The target is an AraC family transcriptional regulator from Bacillota, possibly a single domain of it.

Target sequence: MRIDRIMFKVEQVRKGLSVTENAERSGLSRCTVTAVKNGKSCSRQTAEKLVSVLGEGIMENGERYGTHS

Starting antibody Fv, numbered sequentially along each chain: VH: EVQLVQSGAEVKKPGASVKVSCKASGYTFDDYAIYWVRQAPGQGLEWIGEILVQFGITNFNEKFKSRATLTVDTSTSTAYLELSSLRSEDTAVYYCARPRDGHYWGQGTLVTVSS VL: DIQMTQSPSSLSASVGDRVTITCKASQNIYRNVAWFQQKPGKAPKGLIYSASYLQSGVPSRFSGSGSGTDFTLTISSLQPEDFATYYCQQHNSLPYTFGQGTKVEIK

This is the structural model for those sequences.
């Protein structure tokens, strides 16, 4: 699963979450959250845990990217 | 302690513009977003939009996109909402908020648009 | 846009009652729901974030649950100061949207 690294940072700012808080709420280690924030690929289960905290905007496939006319 | 202090009440005529300020203190301004919500009398809450200070990114509810402008002055840690082409249905209390840990909220600014 | 539907629109309850408010999302929002309390003439106050995380300073009688599309705010023992309007909000995707509110009146 691929997380958009830029959108990950954006969503952390939007939600006002530190890496530590994100790890706590997602049920992931701080090391895992940091690695994903820095571009490491992750399992589907890890991605879903992060989406449950940060929302779908962090997924390359879950973006509202594109035209909505 | 985190505080958001908004500018005072405004009375405007239809077709005018209003600019509401929101001065933040007690935290690093660049580290958080500021978003705006309004509440018409007796009504629920409506999300207007946000500004992500660190990235210079703004996002709007489509309803307001053509009339709303969000800006910041980082030297004074102040966010601004400007709403143009005012109508009577824009009469509302406007709130600024910073996300996370209770979603710190400004005290609200009543904008009254009377014909 | 994700629509949030609250029920009930209003309720009356006695001090000490268990109160349950529900919120339904029009699509999967995982656990990306927040709950707010608003008293007349005041700014909203955050209660719950990420479905079940209690905000700092909020009494433990408030709790949140749910995932997917169905979410619940529970007040285990209603107190006189809990007279307010309660809103859910999704924070899964933009634009963020609120439920229409639930007014809680004390008998």
């Amino acid at each position: 699963m691929r997380i958009d690294r830029i959108m990950f940072k954006v969503e952390q700012v939007r939600k006002g979450l530190s890496v530590t808080e994100n790890a706590e709420r997602s049920g992931l280690s701080r090391c895992t959250v940091t690695a994903v924030k820095n571009g490491k690929s992750c399992s589907r289960q890890t991605a879903e845990k992060l989406v449950s905290v940060l929302g779908e905007g962090i997924m390359e496939n879950g973006e509202r990217y594109g035209t909505h006319s | 302690e985190v505080q958001l202090v908004q500018s005072g009440a405004e009375v405007k005529k239809p077709g005018a513009s209003v600019k509401v300020s929101c001065k933040a203190s007690g935290y690093t301004f660049d580290d958080y977003a500021i978003y705006w919500v309004r509440q018409a009398p007796g009504q629920g809450l409506e999300w207007i939009g946000e500004i992500l200070v660190q990235f210079g990114i703004t996002n709007f509810n489509e309803k307001f996109k053509s009339r709303a402008t969000l800006t910041v002055d980082t030297s004074t840690s102040t966010a601004y909402l400007e709403l143009s082409s005012l109508r009577s249905e824009d009469t509302a209390v406007y709130y600024c908020a910073r996300p996370r840990d209770g979603h710190y909220w400004g005290q609200g600014t009543l904008v009254t648009v009377s014909s | 846009d994700i629509q949030m539907t609250q029920s009930p629109s209003s309720l009356s309850a006695s001090v000490g009652d268990r109160v349950t408010i529900t919120c339904k999302a029009s699509q999967n929002i995982y656990r990306n729901v927040a709950w707010f309390q608003q008293k007349p003439g005041k700014a909203p106050k955050g209660l719950i974030y990420s479905a079940s995380y209690l905000q700092s300073g909020v009494p433990s009688r408030f709790s949140g649950s749910g995932s997917g599309t169905d979410f619940t705010l529970t007040i285990s023992s209603l107190q006189p100061e809990d007279f307010a309007t309660y809103y859910c909000q999704q924070h899964n995707s933009l634009p963020y949207t609120f439920g229409q509110g639930t007014k809680v009146e004390i008998k």

All structures and binding outcomes here are computational estimates, and none has been measured.

The first candidate combines heavy L52G with light S93Y. Heavy Leu52 rests against target Arg14, while light Ser93 has no steady partner. The pair is predicted to bind more weakly than the starting design and is dropped. No reliable pose emerges, so lost packing around Arg14 is only a possible explanation.

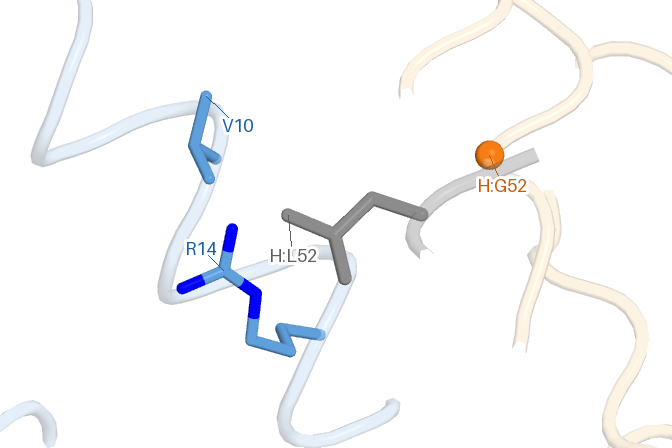
Heavy L52G beside target Val10 and Arg14, with the old side chain in gray, the new in orange and target residues in blue. Throughout, dashed lines are the polar contacts of just the one model drawn; only those that persist from model to model count as bonds in the text.

Next come heavy R100H and light S50G. Heavy Arg100, in CDR-H3, lies against target Gly16 and forms a salt bridge with Glu21, and light Ser50 grazes target Arg25. Predicted binding is about the same, so the starting design stays. His100 only brushes target Lys15, Gly50 has no steady contact, and heavy Pro99 leaves target Arg14. The salt bridge disappears at no evident net cost, which suggests it is dispensable.

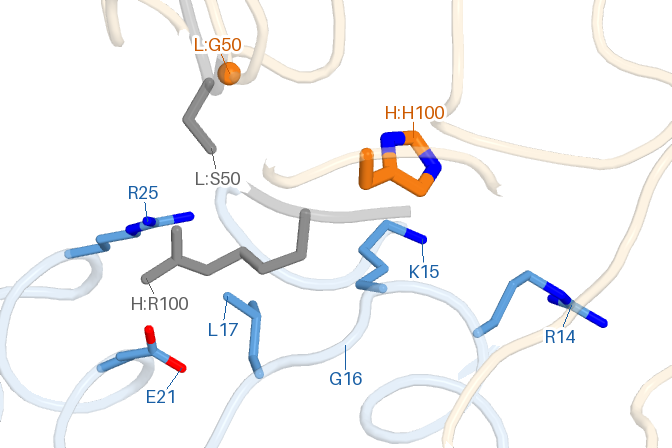
Heavy R100H and light S50G with target Lys15, Gly16, Glu21 and Arg25.

Heavy R100G, made alone, removes the same arginine side chain from target Gly16 and Glu21. This candidate is predicted to bind far more tightly and becomes the best design so far. Backbone hydrogen bonds now join Gly100 to target Lys15 and heavy Ala33 to target Val13. Heavy Asp101 settles against target Glu21, although heavy Pro99 loses its packing. Glycine's small size and flexibility probably let the main chains meet, which appears to be worth more than the salt bridge.

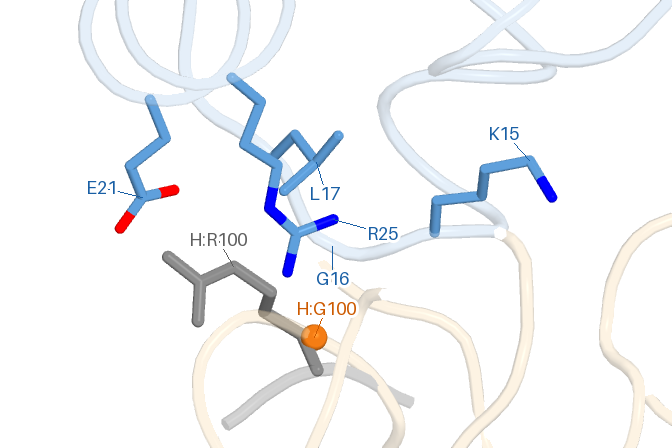
Heavy R100G with target Lys15, Gly16, Leu17, Glu21 and Arg25.

With heavy Gly100 carried forward, light Y30N and N32R alter CDR-L1. Tyr30 covers target Val51 and Ser52 and hydrogen-bonds to Glu56, while Asn32 skims target Lys15, Ser52 and Val53. The modelled interaction gets much weaker, and both swaps are discarded. Arg32 bonds to the backbone of target Val51 and meets Gly55, but Asn30 holds nothing steadily. Losing the aromatic ring is a plausible cause, though the bulky arginine may share the blame.

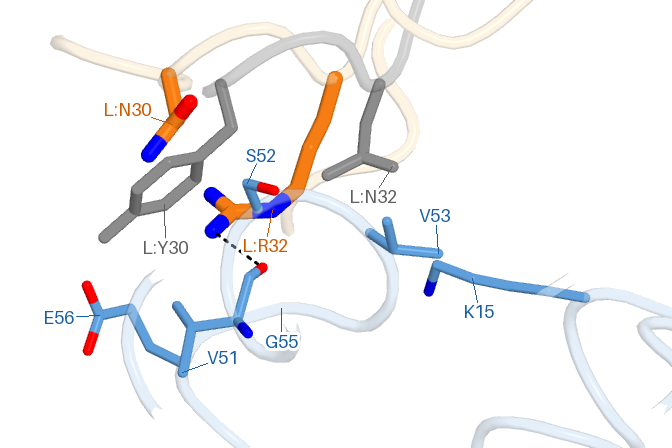
Light Y30N and N32R with target Lys15, Val51, Ser52, Val53, Gly55 and Glu56.

Another candidate pairs heavy I57L with heavy G100T. Ile57 just reaches target Val10, and Gly100 makes its backbone bond to target Lys15. The swaps are predicted to weaken binding and are not kept. Leu57 remains marginal, but the pose shifts and the backbone bonds from heavy positions 100 and 33 vanish, while light Arg31 and Asn32 gain contacts around target Ser52. Threonine's branched side chain may obstruct the close approach that glycine allows.

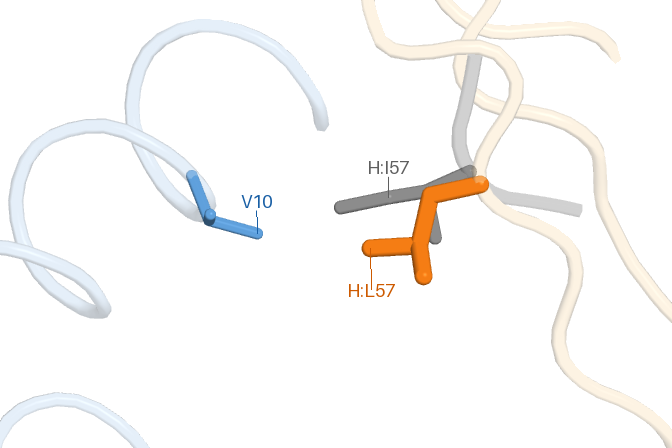
Heavy I57L beside target Val10.

Light Y53W enlarges a CDR-L2 ring that lies against target Arg25. The modelled interaction is essentially unchanged, and tyrosine stays. Trp53 keeps the Arg25 contact and extends to target Glu24, so the smaller ring seems to supply the useful packing already.

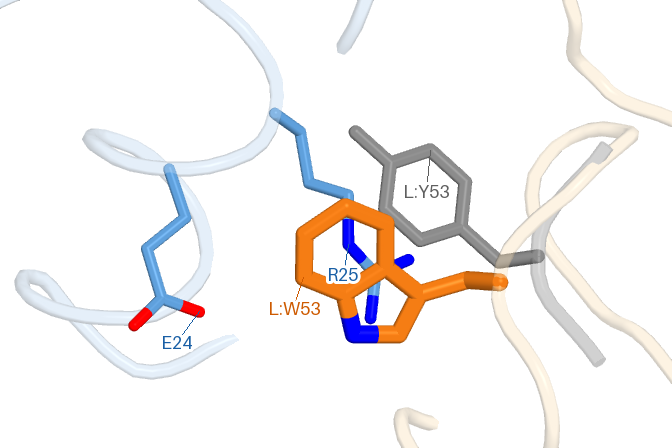
Light Y53W with target Glu24 and Arg25.

Heavy N59D and light S50E place acids near two target arginines. Heavy Asn59 lightly touches target Arg14 and Gly66, while light Ser50 now contacts and hydrogen-bonds to target Arg25. This candidate is predicted to bind far more weakly and is set aside. Both salt bridges form, Asp59 with Arg14 and Glu50 with Arg25, yet heavy Ala33 loses its backbone bond and light Tyr96 comes off Arg14. Charged groups are costly to pull out of water, and the new pairs may not repay that cost and the lost contacts.

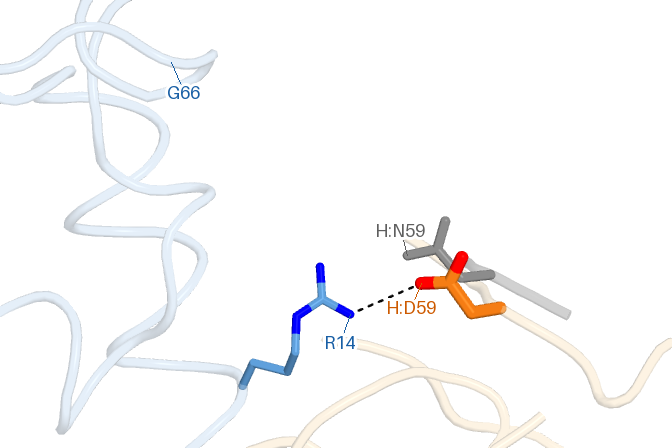
Heavy N59D with target Arg14 and Gly66.

In CDR-H2, heavy L52W replaces the leucine resting on target Arg14. The modelled interaction gets weaker, so leucine remains. Trp52 spreads over target Val10, Val13 and Arg14, and the pose moves. New contacts appear elsewhere, but heavy Tyr32 leaves target Gly16, heavy Glu50 stops packing against Arg14, and the heavy Ala33 backbone bond breaks. Since the candidate with glycine here also fares poorly, a medium-sized side chain may fit best.

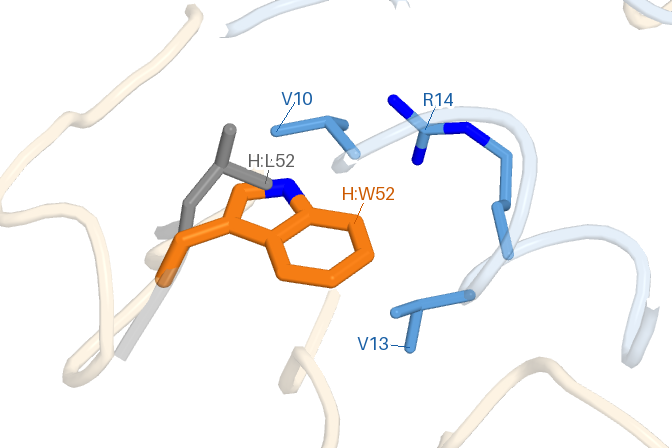
Heavy L52W with target Val10, Val13 and Arg14, the old binder laid onto the new pose.

Heavy P99A changes a CDR-H3 proline that at this stage only grazes target Arg14, Lys15 and Gly16. The swap is predicted to weaken binding and is dropped. Ala99 still brushes Arg14, but heavy Asp101 loses its salt bridge to target Arg25, and light Tyr96 its packing on Arg14. Proline's rigid ring probably shapes the loop and positions nearby residues.

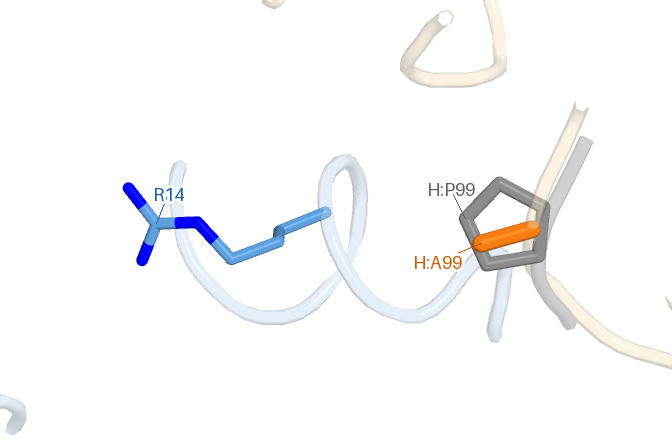
Heavy P99A beside target Arg14.

The next candidate carries light R31I and Y96W. Arg31 scarcely reaches target Ser52, and Tyr96, in CDR-L3, sits against target Arg14. It is predicted to bind more tightly and becomes the best design so far. Trp96 stays on Arg14, while Ile31 makes only glancing contacts with target Arg25, Ser52 and Val53. Heavy Leu52 gains target Val13, and target Lys15 gains packing from heavy Pro99 and a hydrogen bond from light Asn32. The broader ring may seat Arg14 better, and removing a positive charge may suit this basic surface, but neither swap is tested alone.

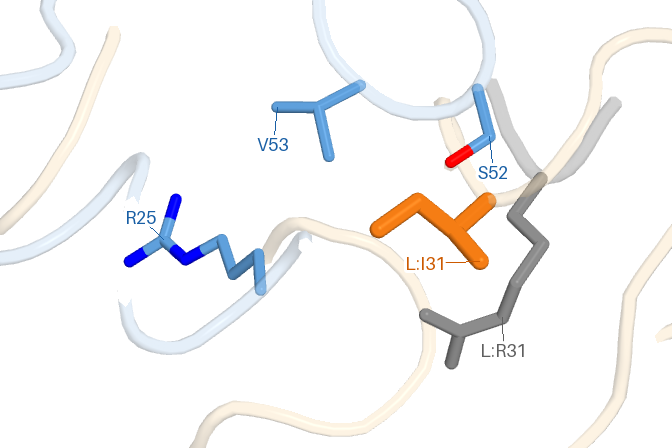
Light R31I with target Arg25, Ser52 and Val53.

On that background come heavy Y32L and P99W. Tyr32 leans on target Gly16, and Pro99 on target Lys15. The modelled interaction gets far weaker, and neither swap is retained. In a shifted pose, Leu32 meets target Val13, while Trp99 contacts target Arg14 and Lys15 and bonds to the Arg14 backbone. Despite other gains, heavy Ala33, Glu50 and Leu52 each lose a contact. As with alanine, replacing the proline may disturb the loop, though the effect of Y32L cannot be separated.

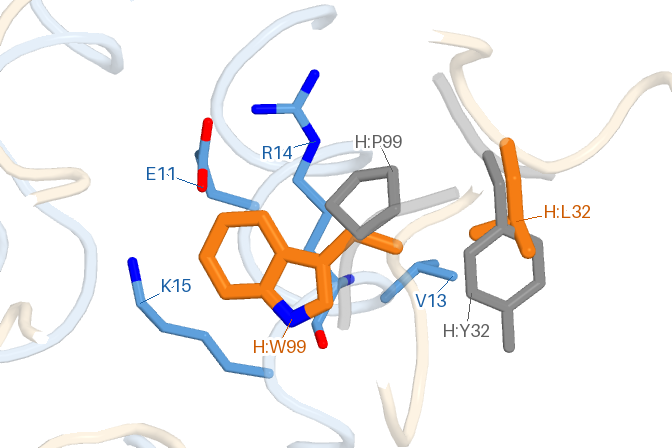
Heavy Y32L and P99W with target Glu11, Val13, Arg14 and Lys15, the old binder laid onto the new pose.

Light L94F puts a ring in place of another leucine flanking target Arg14. The candidate is predicted to bind more weakly and is not kept. Phe94 packs against the same residue, so the contacts do not explain the difference.

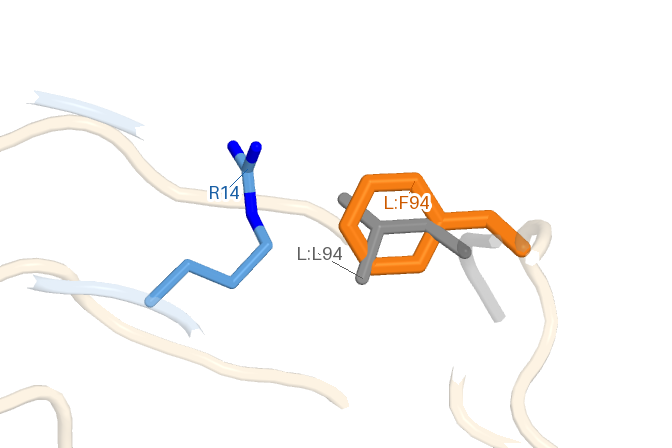
Light L94F beside target Arg14.

Heavy F55Q replaces a ring lying across target Lys9, Val10 and Val13 with a polar side chain. Predicted binding holds about level, and phenylalanine stays. Gln55 retains only Val13, heavy Leu52 trades target Arg14 for Val10, and the heavy Ala33 backbone bond is lost. Leu52 may partly cover for the missing ring.

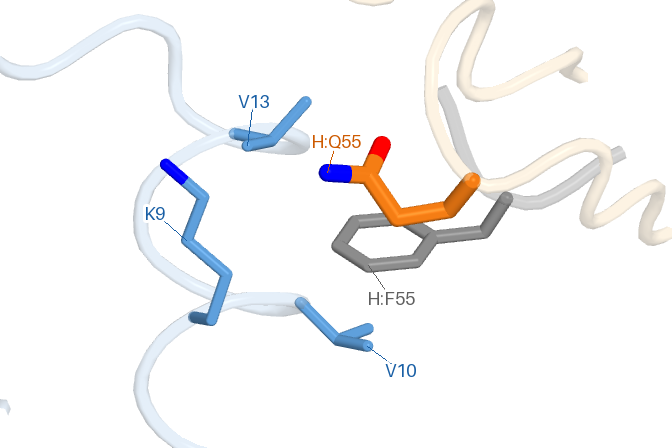
Heavy F55Q with target Lys9, Val10 and Val13.

Heavy A33G is then combined with light H91Y. Heavy Ala33 bonds through its backbone to target Val13 and contacts Arg14, while light His91 only skims target Lys15. The pair is predicted to strengthen binding and becomes the best design so far. Gly33 hardly touches Val13, and heavy Leu52 also loses that residue. Tyr91, however, packs along Lys15, and the backbones of light Tyr91 and Asn92 both hydrogen-bond to it. Light Asn32 exchanges its bond to Lys15 for packing and bonds to the backbone of target Val53. Better enclosure of the lysine is a likely reason, though either swap could contribute.

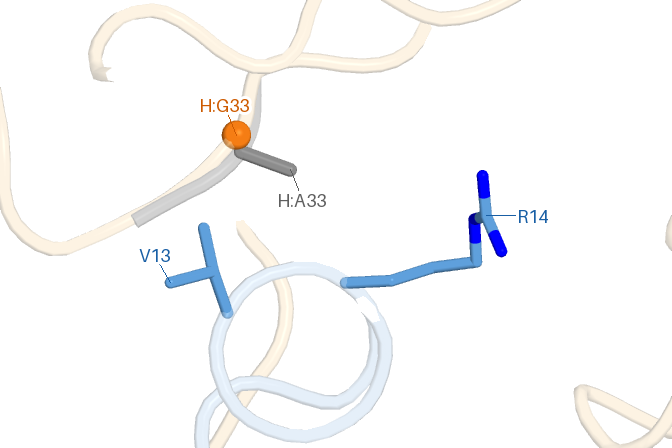
Heavy A33G with target Val13 and Arg14.

From there, heavy Y32F and light Y30V change two tyrosines, the heavy one on target Gly16 and the light one on target Val51 and Ser52. The modelled interaction gets weaker, and both tyrosines stay. Phe32 still meets Gly16, but Val30 reaches only Ser52, and light Asn92 loses its backbone bond to target Lys15. This again suggests a role for the ring at light position 30, although the missing hydroxyl on the heavy chain may matter too.

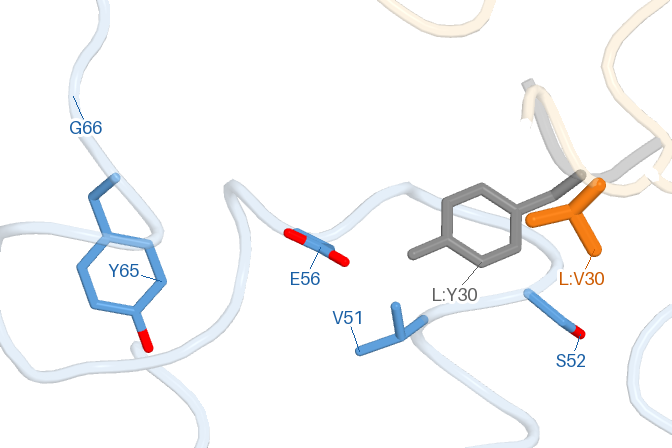
Light Y30V with target Val51, Ser52, Glu56, Tyr65 and Gly66.

The best design overall carries heavy A33G and R100G with light R31I, H91Y and Y96W. It is predicted to bind far more tightly than the starting design, with a confidently modelled interface.

Final sequences: VH: EVQLVQSGAEVKKPGASVKVSCKASGYTFDDYGIYWVRQAPGQGLEWIGEILVQFGITNFNEKFKSRATLTVDTSTSTAYLELSSLRSEDTAVYYCARPGDGHYWGQGTLVTVSS VL: DIQMTQSPSSLSASVGDRVTITCKASQNIYINVAWFQQKPGKAPKGLIYSASYLQSGVPSRFSGSGSGTDFTLTISSLQPEDFATYYCQQYNSLPWTFGQGTKVEIK

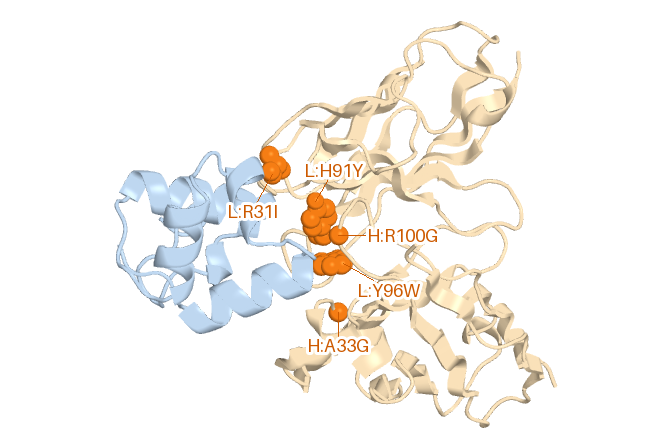
The final complex, with the target in pale blue, the binder in pale orange and side chains that differ from the start as orange spheres.

The predictions favor a binder that closes around target Arg14 and Lys15. Arg14 takes a salt bridge from heavy Glu50 and packing from heavy Leu52 and Pro99 and light Leu94 and Trp96. Lys15 takes packing from light Tyr91 and Asn32, with hydrogen bonds from the CDR-L3 backbone. Glycine at heavy position 100 gives the clearest single gain, and proline is preferred beside it.

Around this core, the favored design sets heavy Tyr32 on target Gly16, light Tyr30 on target Val51 and Ser52, and the hydroxyl-bearing light Tyr49, Ser50 and Tyr53 around target Arg25. Heavy position 55 tolerates glutamine, and light position 53 tryptophan. The predictions disfavor large rings in place of the leucines beside Arg14, as well as the combinations that shrink light Tyr30, put threonine at heavy position 100, or add acids at heavy 59 and light 50. Extra contacts are no guarantee of tighter predicted binding, especially when they move the pose.